The nanobody covered a mixed surface on its target, an inclusion body protein from Polyangiaceae (the sequence may be a single domain of it). The site took in a hydrophobic patch formed by helix and strand residues, a stretch of strands bearing a phenylalanine, and polar loops with several acidic side chains. Nothing was measured in a lab: every structure was predicted, and every effect was judged from the modelled interface.

Target sequence: MSTIYNVLIVIDCDSIMSGTTDPGKVIQMYADPSIVQKDANGSSTQGSYELSIEVQNQDVIRWFMFPKEVKASDTDQGYTAIVSSDYAWNDAKLLASWTAYDGQGTILIYKPDAQPLPSGTTATVATVGDYKPYIQAQAVLPGRPDPGTNQQEAYTFYVDIYQGTTKVKTYSWDPFVTVTQPG

Starting nanobody: QVQLQESGGGLEQAGDSLRLSCAASGLTLSDYRMGWFRQAPGKEREFVAYINPNGGIRYYTNSVKGRFTISRDNAKNTVYLQMNSLKPEDTAVYYCARVKPFGPPKKAEGYDYWGQGTQVTVSS

Predicted starting complex, target first:
Amino acid sequence: MSTIYNVLIVIDCDSIMSGTTDPGKVIQMYADPSIVQKDANGSSTQGSYELSIEVQNQDVIRWFMFPKEVKASDTDQGYTAIVSSDYAWNDAKLLASWTAYDGQGTILIYKPDAQPLPSGTTATVATVGDYKPYIQAQAVLPGRPDPGTNQQEAYTFYVDIYQGTTKVKTYSWDPFVTVTQPG
Amino acid sequence: QVQLQESGGGLEQAGDSLRLSCAASGLTLSDYRMGWFRQAPGKEREFVAYINPNGGIRYYTNSVKGRFTISRDNAKNTVYLQMNSLKPEDTAVYYCARVKPFGPPKKAEGYDYWGQGTQVTVSS
């Protein structure tokens, strides 16, 4: 029976676009701690740009992108990011069926008839629909693997940085996945 | 001036072991992700092994997994490749290289500085 795991990616678009070259300063990846692996030094890979996760054969992974930039303007002058929808350059062997979704959910807002809220005002909240785009893939082992077999892959993950609706750059890095055949 | 210099190549018999070293000058390796590639005659360079700056993340192409070990000694500014259980198909020129910022480590275009290479020859 397959499980769906979510991976959160936080990216600092402003620092990348200003010339920061250390991925470890601008990309953090997080997943359910139960699937996060440790590195060879015994340190958790949680929060690393090289997050290493272990999932079972046929499990599903969803990657959600969160740019750090809080856009506070009615203009499209700031940078933001989305997971790249072009999978032609993804040559992963243990991750298949790459698909982009406009995930749907709800968010809380302050009710719109009371902005700005005066000091000391108790706000009422409401829900509205929102889109949360993600990329999904299925973890697969080739052939008919024996129970307990595992394989690890450095897969290449791609993000597109936008200013408004103009793509200004594509970045990539390689996190890690281990796929295990359950026993 | 940045230079990477491999050493330790030679002629070995199948089943033997060999250790390659990659020494750097003009850069501090502890800041960088590093990798080994190899190139057999008439073939493209192929990825062999990858190591991150603190040595905690290591990754290998499938044909060498379990036989080769990448390591680093940041105090000596050196990266190593320990090659055990050598096979004739391991015969190649071995290159160490530095990964670009945001470079995909499994592909040669992800690397921006390359050593001169050291020849490893494995006879059957």
């Amino acid at each position: 029976m397959s499980t769906i795991y979510n991976v959160l990616i936080v990216i600092d678009c402003d620092s990348i676009m200003s010339g920061t070259t250390d991925p470890g300063k601008v990309i953090q990846m997080y997943a359910d701690p139960s699937i996060v692996q440790k590195d060879a030094n015994g340190s958790s890979t949680q929060g690393s740009y090289e997050l290493s996760i272990e999932v079972q054969n046929q499990d599903v992974i969803r990657w959600f992108m969160f740019p750090k930039e809080v856009k506070a303007s009615d203009t499209d002058q700031g940078y933001t990011a989305i997971v790249s929808s072009d999978y032609a350059w993804n040559d992963a062997k243990l991750l298949a069926s790459w698909t982009a979704y406009d995930g749907q959910g709800t968010i809380l807002i302050y009710k719109p008839d009371a902005q700005p809220l005066p000091s000391g005002t108790t706000a009422t909240v409401a829900t509205v629909g929102d889109y949360k785009p993600y990329i999904q893939a299925q973890a697969v082992l080739p052939g008919r693997p024996d129970p307990g077999t595992n394989q690890q892959e450095a897969y290449t993950f791609y993000v597109d940085i936008y200013q408004g609706t103009t793509k200004v750059k594509t970045y990539s890095w390689d996190p890690f996945v281990t796929v295990t055949q359950p026993g | 001036q940045v230079q990477l210099q491999e050493s330790g190549g030679g002629l070995e018999q199948a089943g033997d072991s060999l250790r390659l070293s990659c020494a750097a000058s003009g850069l501090t390796l502890s800041d960088y992700r590093m990798g080994w590639f190899r190139q057999a005659p008439g073939k493209e360079r192929e990825f062999v092994a990858y190591i991150n700056p603190n040595g905690g993340i290591r990754y290998y192409t499938n044909s060498v997994k379990g036989r080769f070990t990448i390591s680093r000694d940041n105090a000596k500014n050196t990266v190593y490749l320990q090659m055990n259980s050598l096979k004739p198909e391991d015969t190649a020129v071995y290159y160490c290289a530095r990964v670009k910022p945001f470079g995909p480590p499994k592909k040669a275009e992800g690397y921006d500085y390359w050593g001169q290479g050291t020849q490893v020859t494995v006879s059957s």

Residues are numbered sequentially along each chain, not by an antibody scheme.

The first swap, Tyr59→Arg in the binder's CDR2, gave a far poorer predicted binder than the starting design. The tyrosine had rested against target Glu153, Ala154 and Phe176, and with arginine the complex could not be placed reliably. A positive charge near Glu153 might seem a good match, but it probably could not replace a ring lying against alanine and phenylalanine.

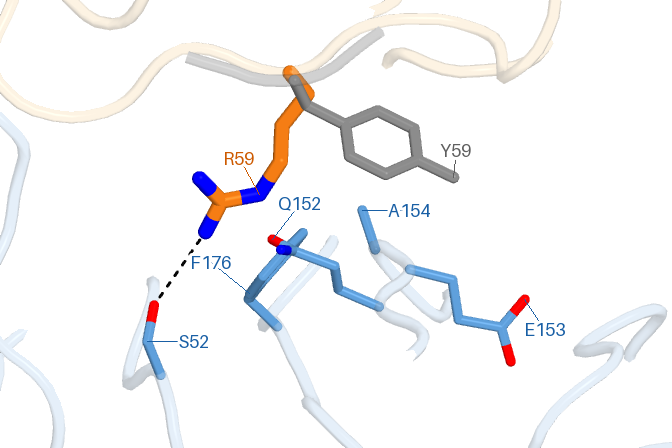
Binder Tyr59→Arg, with the old side chain in gray, the new one in orange, and target residues including Glu153, Ala154 and Phe176 in blue. Each close-up shows one of several predicted models, with close polar atoms joined by dashes; the text counts only contacts that most of the models share.

Arg33→Leu, in CDR1, ranked far lower. The arginine had lain against target Tyr49, whereas the variant had no dependable binding pose. Leucine is shorter and uncharged, so it may have lacked both the reach to that ring and any attraction to neighboring target Glu50.

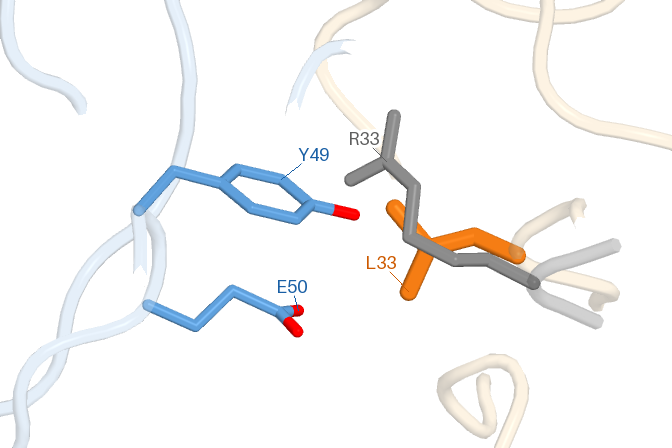
Binder Arg33→Leu beside target Tyr49 and Glu50.

Gly55→Asn in CDR2 was predicted to be highly damaging. The glycine had only grazed target Ala40 and Asn41, so lost contacts did not explain why the docking became uncertain. Glycine allows backbone angles that most residues disfavor, and the loop may have needed that freedom.

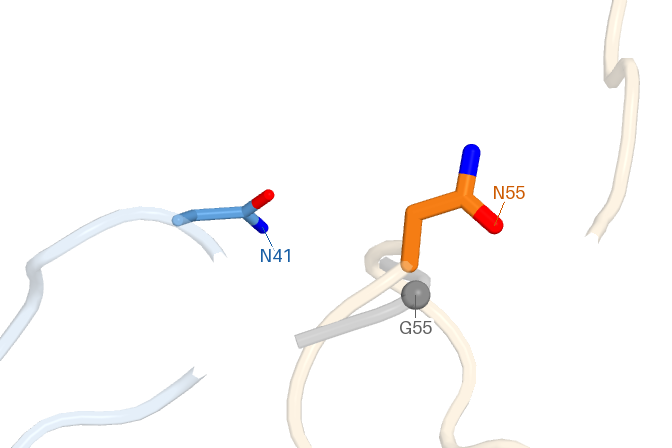
The Gly55→Asn variant laid onto the earlier design's pose, near target Asn41.

One position along, Gly56→Asp was predicted to impair binding severely. The glycine's backbone had been hydrogen-bonded to the backbone of target Ala40, and no trustworthy pose remained with aspartate. A side chain could have obstructed that close approach, and its negative charge may have been unwelcome near target Asp39.

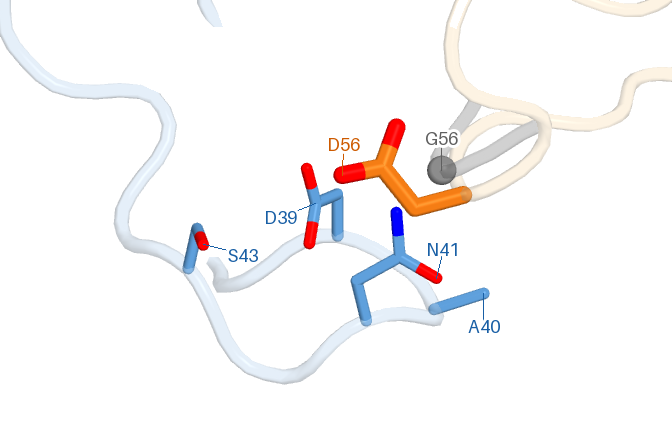
The Gly56→Asp variant overlaid on the earlier pose, with target Asp39, Ala40, Asn41 and Ser43.

In CDR3, Phe102→Arg made a much poorer predicted binder. The phenylalanine had sat in the hydrophobic patch of target Ile16, Pro23, Val26, Ile27 and Tyr171. The arginine variant could not be docked with confidence, plausibly because burying a charge among those side chains is costly.

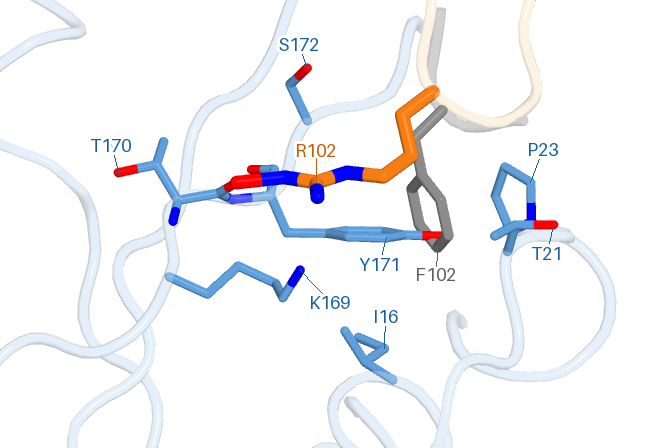
Binder Phe102→Arg with target residues including Ile16, Pro23 and Tyr171.

The Pro104→Tyr variant, also in CDR3, ranked far below the working design. The proline had made only glancing contact with target Thr156, Ser172 and Asp174, and tyrosine left the binding geometry unresolved. Such light contacts offered little explanation, though the proline may have shaped the loop or occupied a space too small for an aromatic ring.

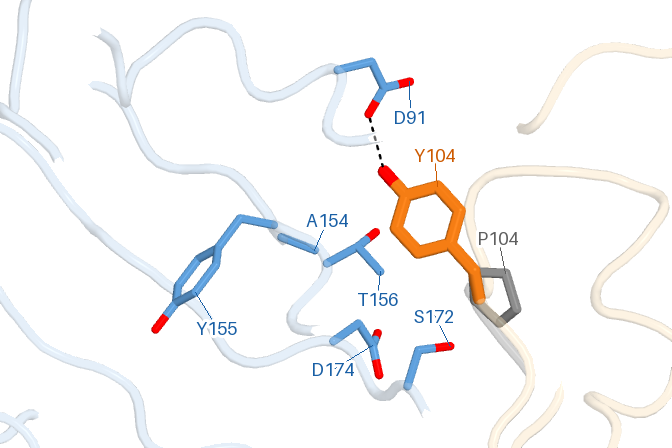
Binder Pro104→Tyr near target Thr156, Ser172 and Asp174.

Back in CDR2, Asn54→Phe was predicted to be very damaging. The asparagine had formed a backbone hydrogen bond to target Asn41, while the variant lacked a reliable pose. A backbone bond can in principle survive a swap, so the large ring may have disturbed the turn that presented it.

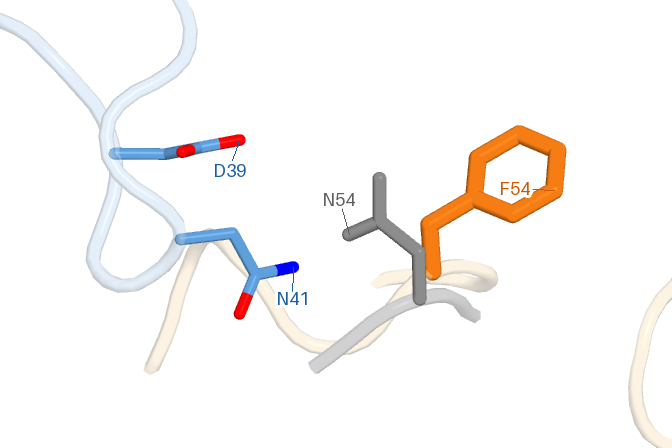
Binder Asn54→Phe next to target Asp39 and Asn41.

Asn54→Leu ranked far lower as well. The prediction again failed to settle on a complex, leaving no evidence of the bond to target Asn41. Leucine is close to asparagine in size, so bulk alone was an unlikely cause. Both swaps suggested that this position needed asparagine's polarity or its ease in forming turns.

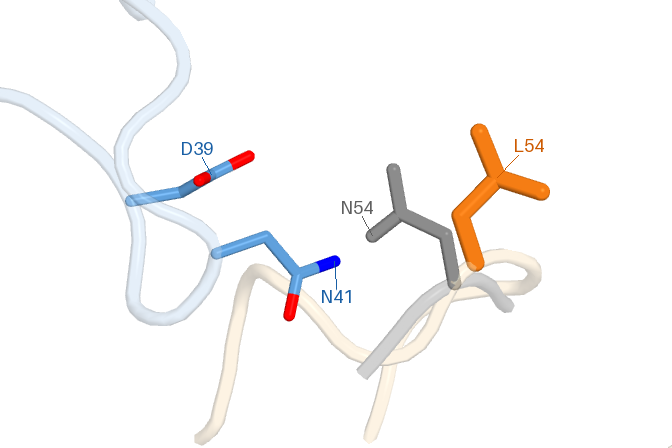
Binder Asn54→Leu with target Asp39 and Asn41.

With Gly55→Asp, predicted binding was greatly impaired. The light touch on target Ala40 and Asn41 gave way to an uncertain placement. Aspartate and asparagine are often the best substitutes for glycine in a turn, so the failure of both hinted at a strict limit on shape or space.

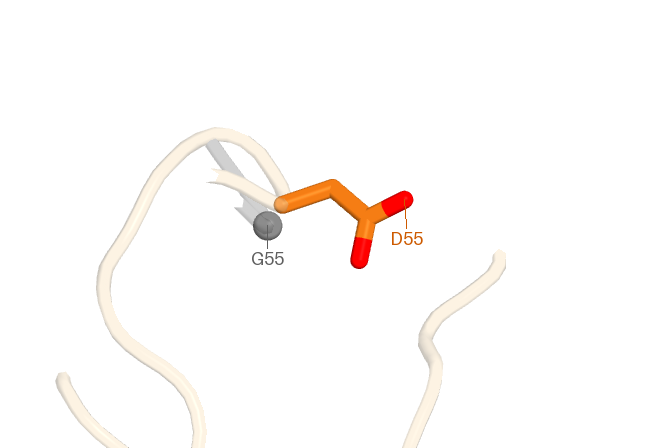
The Gly55→Asp variant laid onto the earlier pose, with no target residue close enough to be drawn.

Phe102→Trp gave a better predicted binder. Tryptophan kept the contacts with target Ile16, Pro23, Val26, Ile27 and Tyr171 and also reached Thr21 and Ser172. Its larger ring system probably filled the hydrophobic patch more completely. Elsewhere, binder Tyr59 picked up contact with target Gln152, and binder Ile57 lost contact with target Asp39. This variant became the working design.

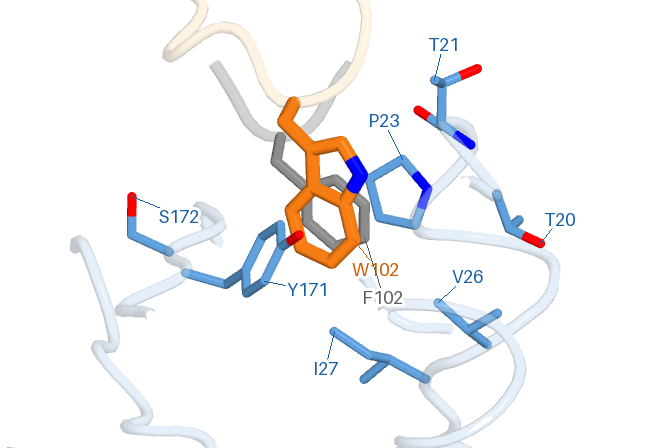
Binder Phe102→Trp among target Thr21, Pro23, Val26, Ile27, Tyr171 and Ser172.

Tyr59→Arg, repeated with Trp102 in place, ranked far below the new working design. The tyrosine had by then covered target Gln152, Glu153, Ala154 and Phe176, and arginine once more yielded no credible pose. The tryptophan in CDR3 apparently could not compensate for losing this ring in CDR2.

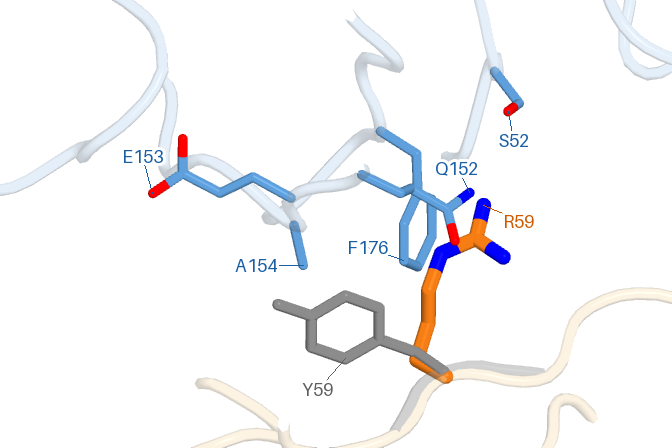
The Tyr59→Arg variant superimposed on the earlier pose, with target Gln152, Glu153, Ala154 and Phe176.

At the same position, Tyr59→Val was predicted to be severely damaging. No well-defined interface replaced the tyrosine's packing on target Gln152 through Ala154 and Phe176. Valine is hydrophobic but short, so together with the arginine result it suggested a need for a broad aromatic face.

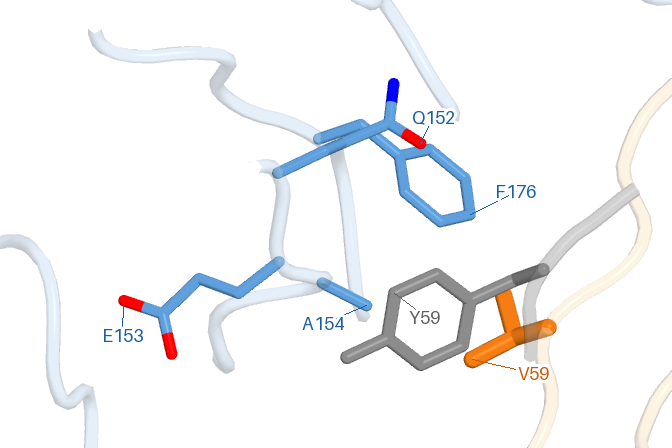
Binder Tyr59→Val opposite target Gln152, Glu153, Ala154 and Phe176.

The CDR2 swap Ile57→Phe produced a far poorer predicted binder. Isoleucine had leaned on target Phe176, and the variant's position on the target was uncertain. Aromatic rings can pair well, but binder Tyr50 and Tyr59 already pressed on that phenylalanine and may have left no room for another ring.

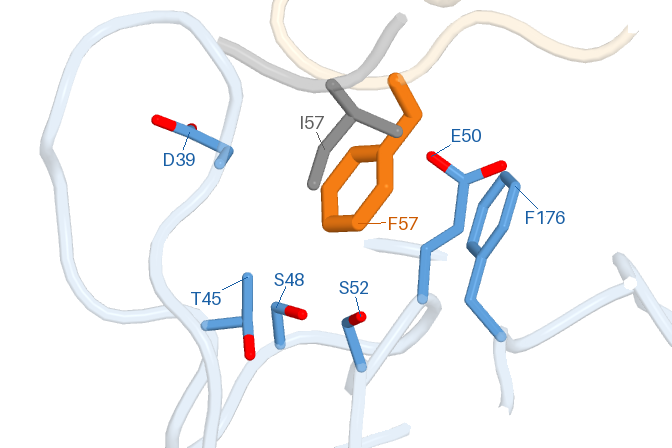
Binder Ile57→Phe with target residues including Asp39, Glu50 and Phe176.

Gly55→Arg ranked much lower. Glycine had again been just brushing target Ala40 and Asn41, and arginine gave no convincing complex. Neutral, negative and positive replacements had now all fared badly, which pointed to a need for glycine itself rather than to an effect of charge.

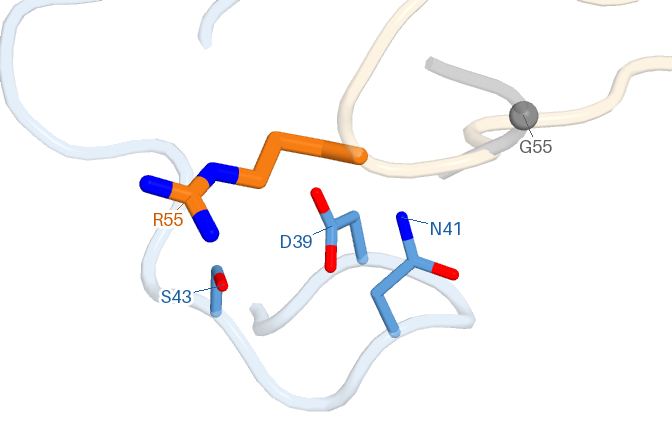
The Gly55→Arg variant placed on the earlier pose, near target Asp39, Asn41 and Ser43.

Trp102→Thr was predicted to impair binding. Threonine kept contact with target Tyr171 but lost Ile16, Thr21, Pro23, Val26, Ile27 and Ser172. A hydrogen bond appeared between binder Asn52 and target Glu50, evidently too little to offset leaving most of the patch uncovered. Unlike arginine earlier, threonine still allowed a defined pose, perhaps because it brought no charge into the patch.

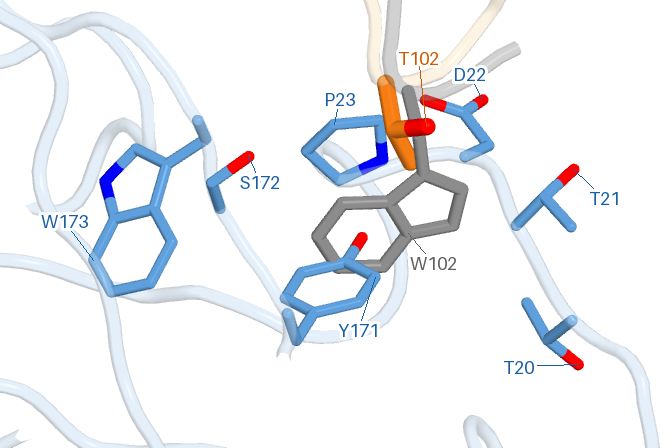
Binder Trp102→Thr with target residues including Thr21, Pro23, Tyr171 and Ser172.

Pro105→Ser in CDR3 was predicted to be advantageous. Proline had simply rested on target Asp174. Serine kept that contact and hydrogen-bonded to the aspartate through both backbone and side chain, in keeping with its having an amide hydrogen and a hydroxyl that proline lacks. Binder Gly103 also gained a backbone-to-backbone bond with target Ser172, and binder Arg33 gained a hydrogen bond and packing with target Tyr49, while Trp102 lost its contact with target Thr21. The loop may have settled more closely along the target's strand. Ser105 joined Trp102 in the working design.

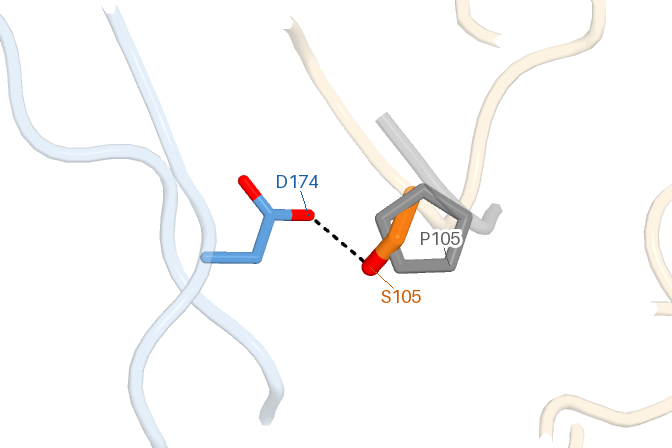
Binder Pro105→Ser beside target Asp174.

The variant with Tyr50→Lys in CDR2 was a much poorer predicted binder. The tyrosine had hydrogen-bonded to target Glu50 and packed against both that residue and target Phe176. Lysine could in principle have paired with the glutamate, yet no reliable pose emerged. A flexible charged chain was probably a poor substitute for a rigid ring that supplied packing and a well-placed hydroxyl together.

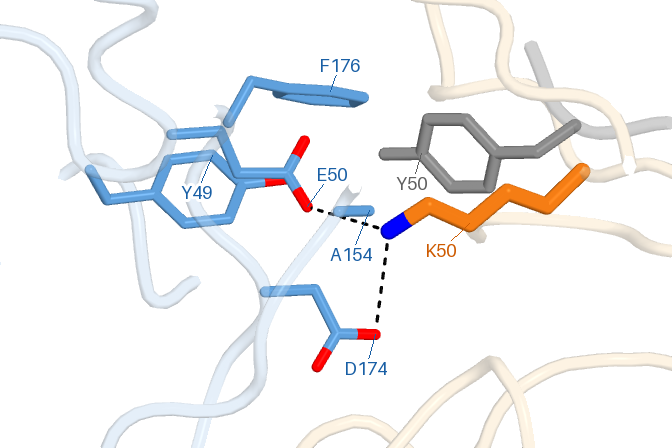
Binder Tyr50→Lys with target residues including Tyr49, Glu50 and Phe176.

Ser105→Ile ranked higher than the working design. Isoleucine gave up the hydroxyl's bond to target Asp174 but retained the backbone bond and the packing there, and it extended to target Ala154 and Phe176. This suggested that serine's advantage had come largely from freeing the backbone amide, and that nonpolar contact was worth more here than the hydroxyl. The swap was kept.

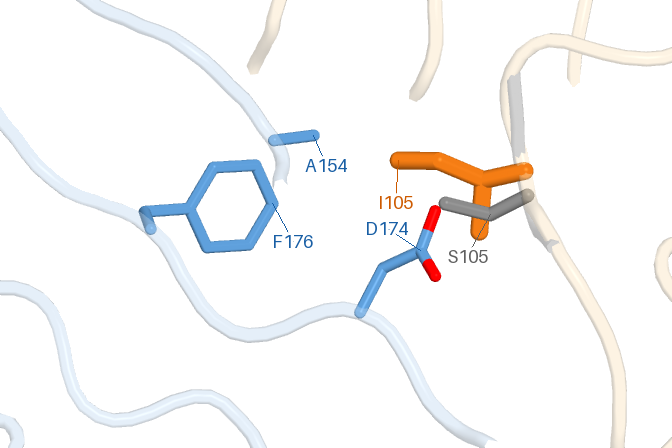
Binder Ser105→Ile with target Ala154, Asp174 and Phe176.

That variant was the best design overall. It differed from the start by Phe102→Trp and Pro105→Ile, ranked far higher, and had a confidently predicted interface.

Final nanobody: QVQLQESGGGLEQAGDSLRLSCAASGLTLSDYRMGWFRQAPGKEREFVAYINPNGGIRYYTNSVKGRFTISRDNAKNTVYLQMNSLKPEDTAVYYCARVKPWGPIKKAEGYDYWGQGTQVTVSS

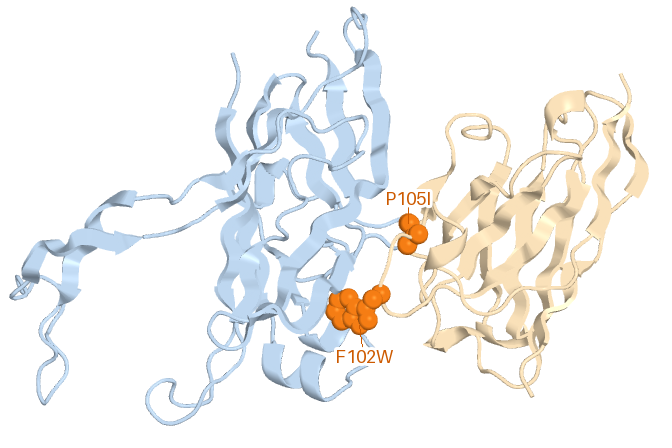
The whole final complex, with the target in pale blue, the binder in pale orange and the side chains that differ from the start as orange spheres.

Against this target, the predictions favored a large aromatic side chain at binder position 102, with tryptophan the best of those tried, to cover target Ile16, Pro23, Val26, Ile27 and Tyr171. At binder position 105 they favored a residue whose backbone could bond to target Asp174 while a hydrophobic side chain reached Ala154 and Phe176. Binder Tyr50, Ile57 and Tyr59 completed the cluster around that phenylalanine, and binder Arg33 engaged target Tyr49 and Glu50. In the final model, binder Lys106 and Lys107 formed salt bridges with target Glu153 and Asp91 respectively, although no swap tested them.

The predictions also favored leaving the binder's Asn54, Gly55, Gly56 and Pro104 alone, even though their contacts were light or made through the backbone. They disfavored trading an interface ring for a charged or small side chain, even beside an acidic target residue, as well as putting a ring at position 57 or leucine at position 33. The preferred binder kept CDR2 intact and used CDR3 for fuller hydrophobic packing and backbone hydrogen bonds.